Substitutions in a nanobody against a Cytophagales histidine kinase

The surface this nanobody covered was a patch of helices and adjoining loops on a histidine kinase from Cytophagales, possibly a single domain of that protein. It mixed exposed hydrophobic side chains with several acidic groups and a lysine.

Target sequence: MVDVLYVEDNPNDADIFSRLIRKLNRPITYTVISSGSEAIEYLTGKGRYEQQRTVLPKLVLMDLNLDGVSGFDVVEQARALERTRHIPIVAFSTSDNPNDIKSAYDAGINAYVVKPGSYQETGDVLEKLCDFWLGNNTRTDYK

Starting nanobody: EVQLVESGGGLVQAGGSLRLSCVASGITLGRSGGAWYRQPPGNERDWVATIGRYRINYADSVKGRFTVSRDNAKNTLYLQMNSLEPEDTATYYCWDLYSSIWGQGTLVTVSS

Structure prediction before any mutation:
Amino acid sequence: MVDVLYVEDNPNDADIFSRLIRKLNRPITYTVISSGSEAIEYLTGKGRYEQQRTVLPKLVLMDLNLDGVSGFDVVEQARALERTRHIPIVAFSTSDNPNDIKSAYDAGINAYVVKPGSYQETGDVLEKLCDFWLGNNTRTDYK
Amino acid sequence: EVQLVESGGGLVQAGGSLRLSCVASGITLGRSGGAWYRQPPGNERDWVATIGRYRINYADSVKGRFTVSRDNAKNTLYLQMNSLEPEDTATYYCWDLYSSIWGQGTLVTVSS
């Protein structure tokens, strides 16, 4: 069972996420993937994941600025497939550039969150994201 | 059937240029995007360049020397490699973002 897939190639940001998720007052399962190409393979069940059915996440947290295959392209591929088309995808990016924001929505994200500047603010945001997307949000029953 | 076929590799002297081609069948590269990877002898496959719908991006080691492009009419992805150095010696692979299919590879050897 995977509650959150976090796609992030910066190891410091991935570590911060892991520490903060573990401190939440509910058990949240997660997987961190550090490249866009691996994220596509995970979501599509192809490539390095072809011999096993991946467990689809309830929420994707997506850093858009990835080396290699960009987060924009990952989002677009997820939206193109019926099995992943309805998964909530939230951009979690340092960019506040209006063109990046527009492009992310065009690619098919559900929400755009600019990364906060502090550990404490990041924890507050992650808690809110998990509360809404894992708790209050009604997901499709795609099997 | 989806296939990616690379070509254009060969032996070239340092400072030279090559243009690699990746011809796709069974998919449309212009919609799904593509990437180039390389595998130096005895090493892991490394990312080189991506041309997606939203961005074109390059590994630091090839920026300014390599250019990825595509020709939608020919359903072909290109890698123009300039100012080649011996450390660019590798088998070069094309990868399709949508299908996650690899090509067979084309060998590039750069001699001193």
């Amino acid at each position: 069972m995977v509650d959150v897939l976090y796609v992030e190639d910066n190891p410091n940001d991935a570590d911060i996420f892991s520490r903060l998720i573990r401190k939440l007052n509910r058990p949240i399962t997660y997987t961190v993937i550090s490249s866009g190409s691996e994220a596509i393979e995970y979501l599509t069940g192809k490539g390095r994941y072809e011999q096993q059915r991946t467990v689809l996440p309830k929420l994707v947290l997506m850093d858009l600025n990835l080396d290699g295959v960009s987060g924009f392209d990952v989002v677009e591929q997820a939206r193109a497939l019926e099995r992943t088309r309805h998964i909530p995808i939230v951009a979690f990016s340092t960019s506040d550039n209006p063109n990046d924001i527009k492009s992310a929505y065009d690619a098919g994200i559900n929400a755009y969150v600019v990364k906060p500047g502090s550990y404490q603010e990041t924890g507050d945001v992650l808690e809110k994201l998990c509360d809404f997307w894992l708790g209050n949000n009604t997901r499709t029953d795609y099997k | 059937e989806v296939q990616l076929v690379e070509s254009g590799g060969g032996l070239v002297q340092a400072g030279g240029s090559l243009r690699l081609s990746c011809v796709a069948s069974g998919i449309t590269l212009g919609r799904s995007g593509g990437a180039w990877y390389r595998q130096p002898p005895g090493n892991e496959r490394d990312w080189v360049a991506t041309i997606g719908r939203y961005r074109i991006n390059y590994a630091d080691s090839v920026k300014g020397r390599f250019t990825v492009s595509r020709d939608n009419a020919k359903n072909t992805l290109y890698l123009q490699m300039n100012s080649l150095e011996p450390e660019d010696t590798a088998t070069y692979y094309c990868w399709d973002l949508y299908s996650s299919i690899w090509g067979q590879g084309t060998l590039v050897t750069v001699s001193s």

Numbering runs sequentially along each chain, not by an antibody scheme. All structures and binding outcomes here were computed, and none was measured.

In the starting model, the nanobody's CDR2 lay against target Phe72, Asp73 and Glu76, while CDR3 reached from Ser37 across Val69 to Gln77 and Leu81. From the framework, Tyr37 hydrogen-bonded to target Ser37 and Trp47 rested on target Gly68. Each mutant was built on the running best, initially this design, and compared with it. Substitutions always refer to the nanobody.

1. Tyr54His/Arg55Phe/Asn57Glu changed CDR2, where Tyr54 had packed against target Phe72, Glu76 and Ala107, Arg55 had leaned on Phe72, and Asn57 had grazed Leu66 and Gly68. The mutant was predicted to bind far worse, with no reliable placement on the target. Losing a positive charge and adding a negative one near an acidic surface may have hurt.

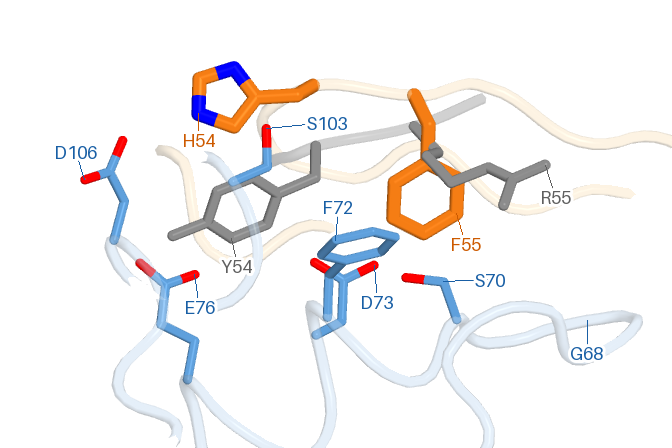
Tyr54His and Arg55Phe are overlaid on the earlier pose near target Phe72, Asp73 and Glu76, with old side chains gray, new ones orange and target residues blue. Each close-up shows one of several predicted models, with close polar atoms joined by dashes; the text goes by what most predictions agree on, which may be fewer bonds.

2. Ser32Met/Arg55Leu/Asn57Gly combined the same two CDR2 positions, 55 and 57, with CDR1 Ser32, which had brushed target Gln77. Predicted binding was much worse, and the pose was uncertain. Leucine kept a hydrophobic surface for target Phe72 but gave up the charge, although any of the three changes could have been responsible.

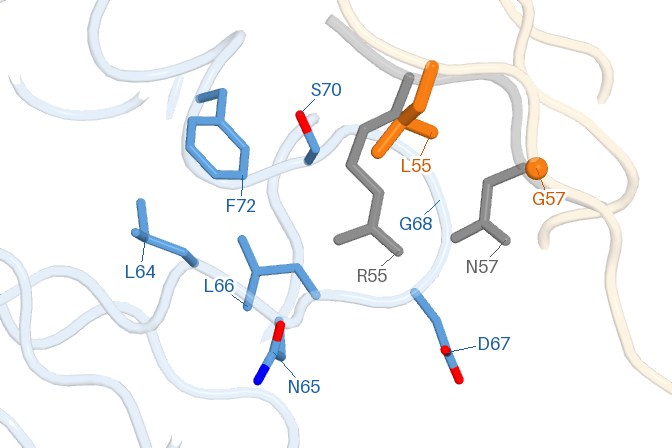
Arg55Leu and Asn57Gly are shown near target Leu66, Gly68 and Phe72.

3. Leu97Phe enlarged a CDR3 residue that had packed against target Val69 and Asp73. This mutant was predicted to bind about as well as the start and was not kept. The ring retained those contacts and reached target Gln77, while nanobody Tyr98 lost Gln77 and Trp95 gained target Glu41. The gains and the loss may have cancelled.

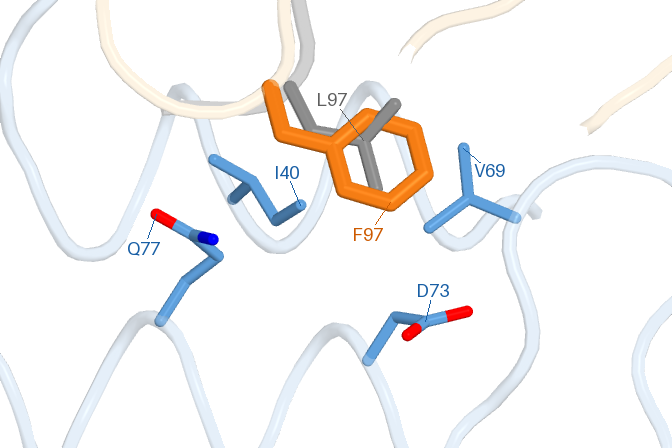
Leu97Phe is shown with target Ile40, Val69, Asp73 and Gln77.

4. Thr50Asn/Tyr54Leu/Arg55Trp/Leu97Glu replaced the two residues resting on target Val69, at 50 and 97, and the two on Phe72, at 54 and 55. It was predicted to bind far worse, and no convincing complex emerged. One plausible liability was Glu97, which would put a carboxylate between a valine and the like-charged target Asp73.

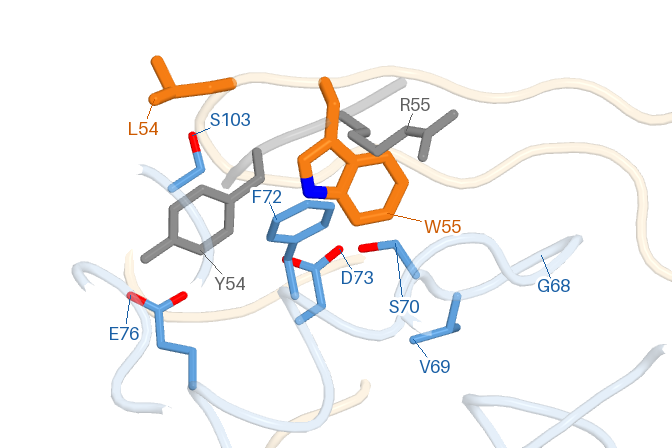
Tyr54Leu and Arg55Trp are superimposed on the earlier pose beside target Phe72, Asp73 and Glu76.

5. Ser99Ala removed a hydroxyl from a CDR3 residue that had only skimmed target Lys46. The prediction was for much worse binding, without a dependable pose. So faint a contact did not explain so large a drop.

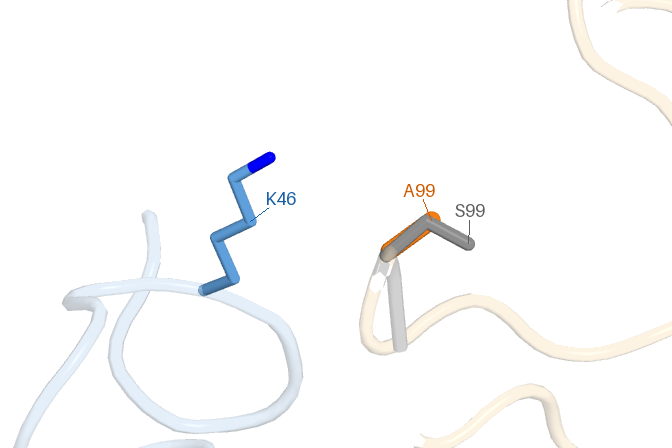
Ser99Ala is shown next to target Lys46.

6. Gly52Met/Arg53Pro/Ser99Gln altered two residues with marginal contacts, to target Asp73 and Lys46, along with Arg53. That arginine had formed a salt bridge with target Glu76 and a backbone hydrogen bond to Asp73. The mutant was predicted to bind far worse and could not be placed with confidence. Proline lacks both the charge and a backbone NH, and methionine may have crowded the loop.

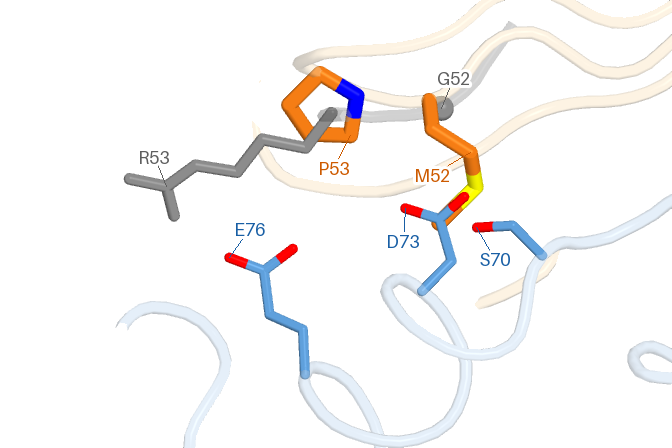
Arg53Pro and Gly52Met are laid over the earlier pose near target Ser70, Asp73 and Glu76.

7. Gly52Tyr put a large ring where glycine had just reached target Asp73. Binding was predicted to be far worse, again with no trustworthy pose. Position 52 probably had little room for a side chain, or needed a backbone shape that glycine adopts easily.

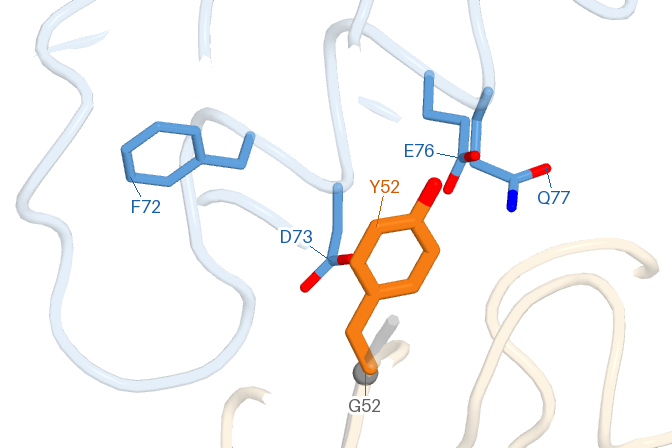
Gly52Tyr is overlaid on the earlier pose with target Phe72, Asp73, Glu76 and Gln77.

8. Tyr54Phe took the hydroxyl off the ring lying against target Phe72, Glu76 and Ala107. Predicted binding was essentially unchanged, so the start remained the running best. Phe54 kept those partners and added target Asp106, while nanobody Tyr98 slipped off target Leu81. The hydroxyl apparently contributed little.

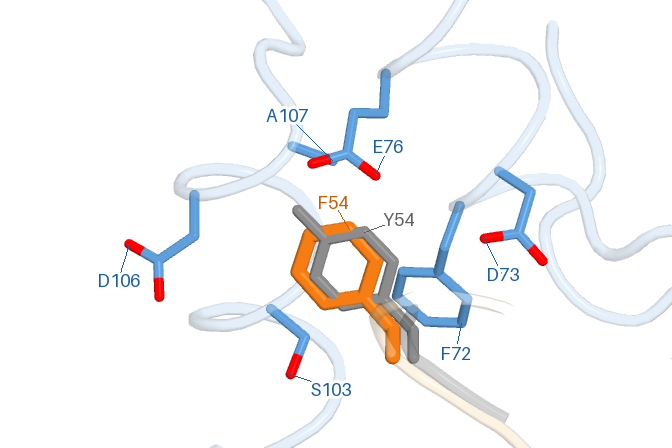
Tyr54Phe is shown among target Phe72, Glu76, Asp106 and Ala107.

9. Arg53Asp/Tyr54Asn/Leu97Arg swapped out the salt-bridge partner of target Glu76, the ring on Phe72 and the leucine on Val69. This combination was predicted to bind much worse, and its position on the target was unresolved. Asp53 could have repelled Glu76, while the other changes gave up hydrophobic packing.

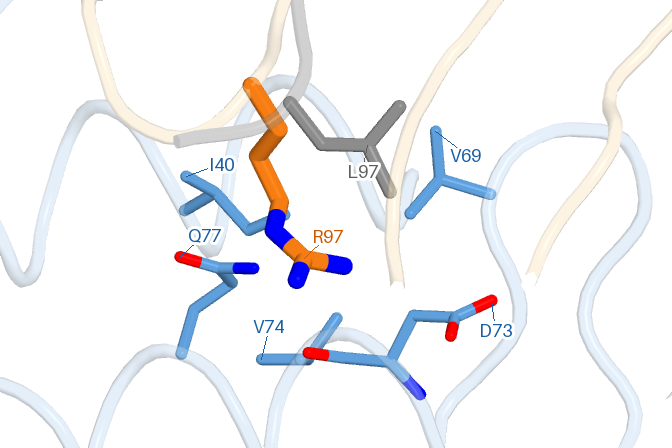
Leu97Arg is set on the earlier pose near target Ile40, Val69, Asp73 and Gln77.

10. Arg55Asp reversed the charge of the residue leaning on target Phe72. The result was far worse predicted binding and no credible pose. This isolated change suggested that position 55 needed length, positive charge or both, since a short carboxylate would cover the ring poorly and sit near target Asp73 and Glu76.

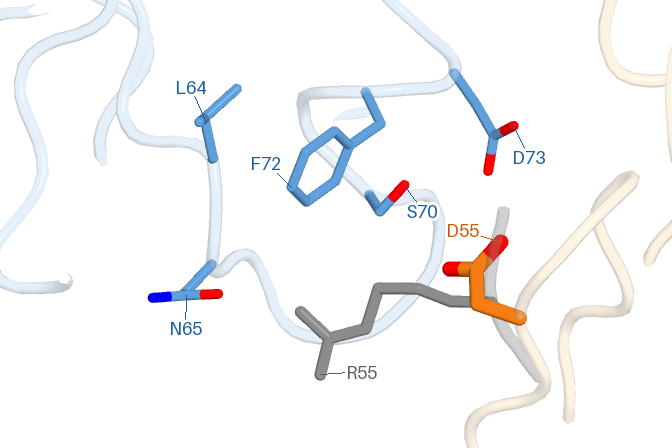
Arg55Asp is superimposed on the earlier pose near target Ser70, Phe72 and Asp73.

11. Ser32Ala/Arg55Gly/Ser99Asp removed the side chain on target Phe72 and changed the serines that had grazed Gln77 and Lys46. It was predicted to bind far worse, with no well-defined complex. Every mutant lacking Arg55 had fared this way, making that loss the likeliest cause, though the serine changes could have contributed.

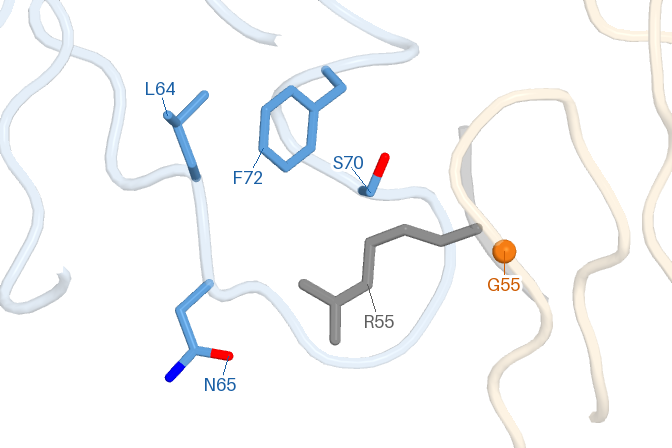
Arg55Gly is shown near target Leu64, Asn65, Ser70 and Phe72.

12. Tyr54Arg/Leu97Phe/Ser99Glu replaced the ring on target Phe72, Glu76 and Ala107, the leucine on Val69 and Asp73, and the serine near Lys46. The mutant was predicted to bind better and became the running best. Arg54 formed a salt bridge with target Glu76 and a hydrogen bond to the Asp106 backbone, Glu99 paired with Lys46, and Phe97 added Ile40 to the leucine's contacts. Elsewhere, nanobody Trp95 gained target Glu41, Tyr98 left Gln77, and Arg53 lost its salt bridge and backbone hydrogen bond. Because Leu97Phe alone had been neutral, the new charge pairs were a likely source of the gain, but their shares could not be separated.

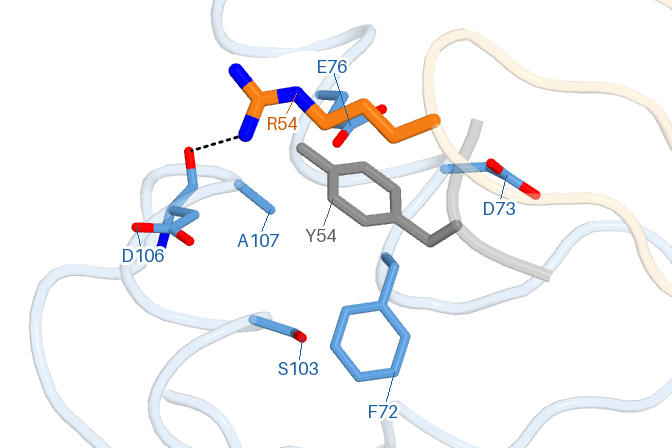
Tyr54Arg is shown with target Phe72, Glu76, Asp106 and Ala107.

13. Tyr98Val shrank a CDR3 residue that by then packed only on target Leu81. Predicted binding was far better, and this mutant took over as the running best. Val98 itself merely brushed target Lys46 and Gln77. However, nanobody Arg55 gained a salt bridge to target Glu76, Arg53 reached Ala80, and Phe97 met Gln77. Removing the bulky ring may have let both loops settle more closely.

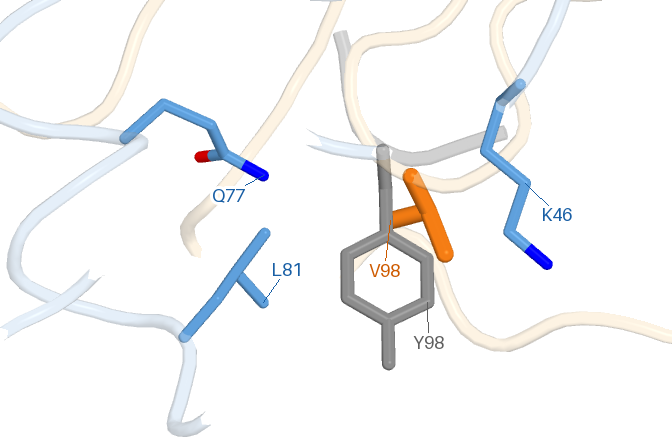
Tyr98Val is shown with target Lys46, Gln77 and Leu81.

14. Leu29Val/Arg53Leu/Ser100Thr changed a CDR1 residue with no lasting target contact, the arginine on target Glu76 and Ala80, and a CDR3 serine on Glu41 and Lys46. It was predicted to bind far worse. Val29 stayed clear of the target, Leu53 touched Glu76, and Thr100 and Thr50 hydrogen-bonded to the backbones of target Gly47 and Gly68, respectively. Those bonds seemingly did not make up for Arg55 losing its salt bridge, Phe97 leaving target Gln77, and Glu99 no longer packing on Lys46.

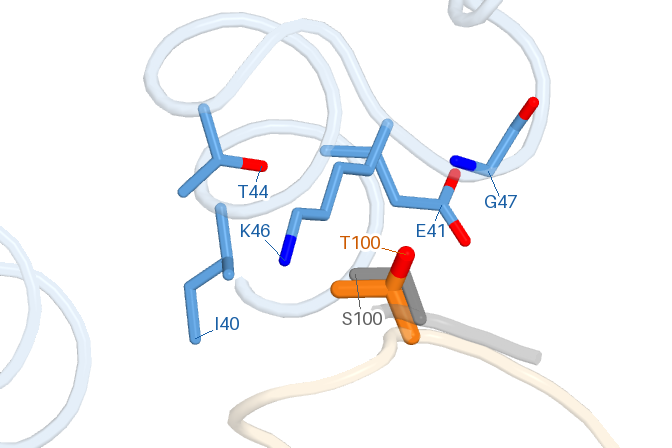
Ser100Thr is shown with target Glu41, Thr44, Lys46 and Gly47.

15. Leu29Val/Gly34Phe/Arg53Leu/Ser100Thr repeated those substitutions and added one at CDR1 Gly34, which had made no steady contact with the target. This version was predicted to bind better than the running best and replaced it. Leu53 now lay on target Gln77, and Thr100 packed on Glu41 and Lys46 while bonding to the Gly47 backbone. The nanobody's Gly33 backbone bonded to target Gln77 and Val98 reached Leu81, although Ser32 and Trp95 lost hydrogen bonds to Gln77 and Glu41. Gly34Phe was the only difference from mutant 14, so it accounted for the reversal. Since Phe34 made no steady target contact either, it probably acted by supporting the loops from within the nanobody.

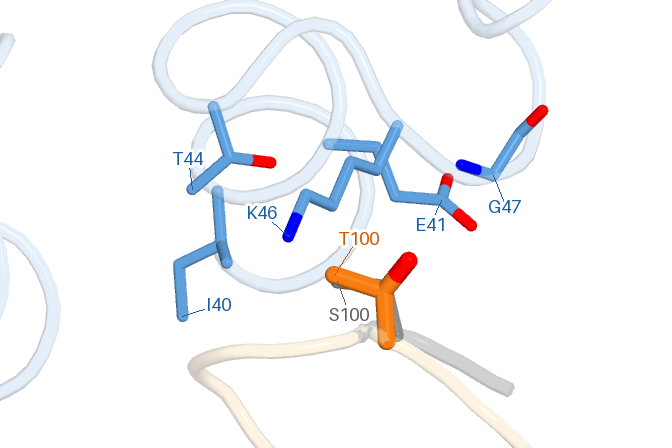
Ser100Thr is shown in this mutant beside target Ile40, Glu41, Lys46 and Gly47.

16. Arg31Ser/Thr50Gln/Arg54Lys altered Arg31, which had grazed target Gln77, and Thr50, which had lightly touched Gly68, Val69 and Asp73. It also replaced the arginine on target Glu76 and the Asp106 backbone. Much worse binding was predicted. Yet Ser31 and Lys54 kept their predecessors' contacts, and Gln50 gained a hydrogen bond to Asp73, so the contacts left the decline unexplained.

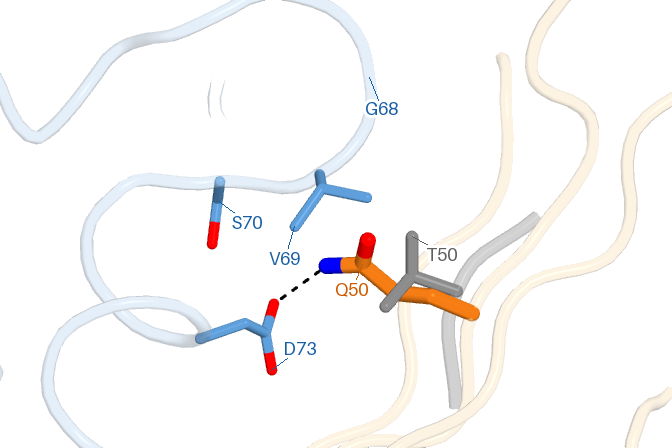
Thr50Gln is shown with target Gly68, Val69, Ser70 and Asp73.

17. Thr50Ile/Gly52Pro/Trp95Tyr changed two CDR2 residues lying loosely near target Asp73, plus the CDR3 tryptophan packed on Ser37, Ile40 and Glu41. The mutant was predicted to bind far worse and had no reliable pose. Proline may have distorted the loop at Gly52, and tyrosine offered a smaller packing surface than tryptophan, but neither was tested alone.

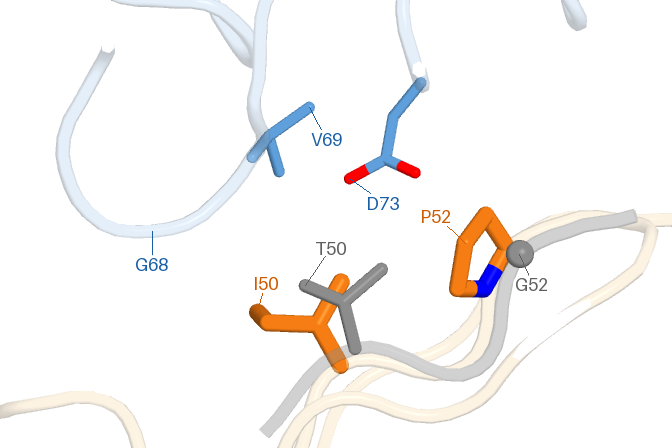
Thr50Ile and Gly52Pro are laid over the earlier pose near target Gly68, Val69 and Asp73.

The best design overall was mutant 15, carrying Leu29Val/Gly34Phe/Arg53Leu/Tyr54Arg/Leu97Phe/Tyr98Val/Ser99Glu/Ser100Thr. It was predicted to bind far better than the start, with a confidently modelled interface.

Final nanobody: EVQLVESGGGLVQAGGSLRLSCVASGITVGRSGFAWYRQPPGNERDWVATIGLRRINYADSVKGRFTVSRDNAKNTLYLQMNSLEPEDTATYYCWDFVETIWGQGTLVTVSS

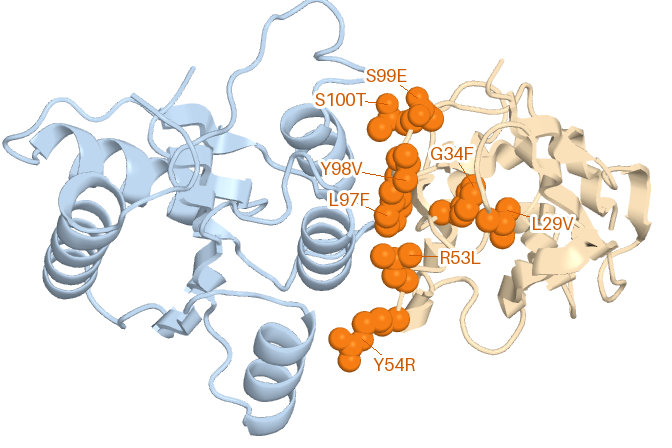
The whole final complex is shown with the target pale blue, the nanobody pale orange, and side chains that differ from the start as orange spheres.

For this target, the predictions favored a hydrophobic center flanked by complementary charges. In the center, nanobody Trp95 and Phe97 covered target Ser37, Ile40 and Val69, with framework Trp47 on Gly68, though leucine had served equally well at 97 in the starting design. On the acidic side, long positive side chains were preferred: Arg55 lay across target Phe72 and paired with Glu76, while Arg54 reached the Asp106 backbone. On the other side, Glu99 paired with target Lys46 and Thr100 bonded to the Gly47 backbone. Position 98 did better with compact valine than with tyrosine, and the set of changes that included Leu53 and Thr100 helped only with Phe34 present.

The predictions argued against replacing Gly52 or Arg55, and above all against bulk at 52 or an acid at 55. Alanine at 99 was also disfavored, and charged residues at 97 appeared only in mutants predicted to bind far worse. An extra hydrogen bond was not enough to favor a design, so each substitution is best judged by its modelled effect on the whole interface.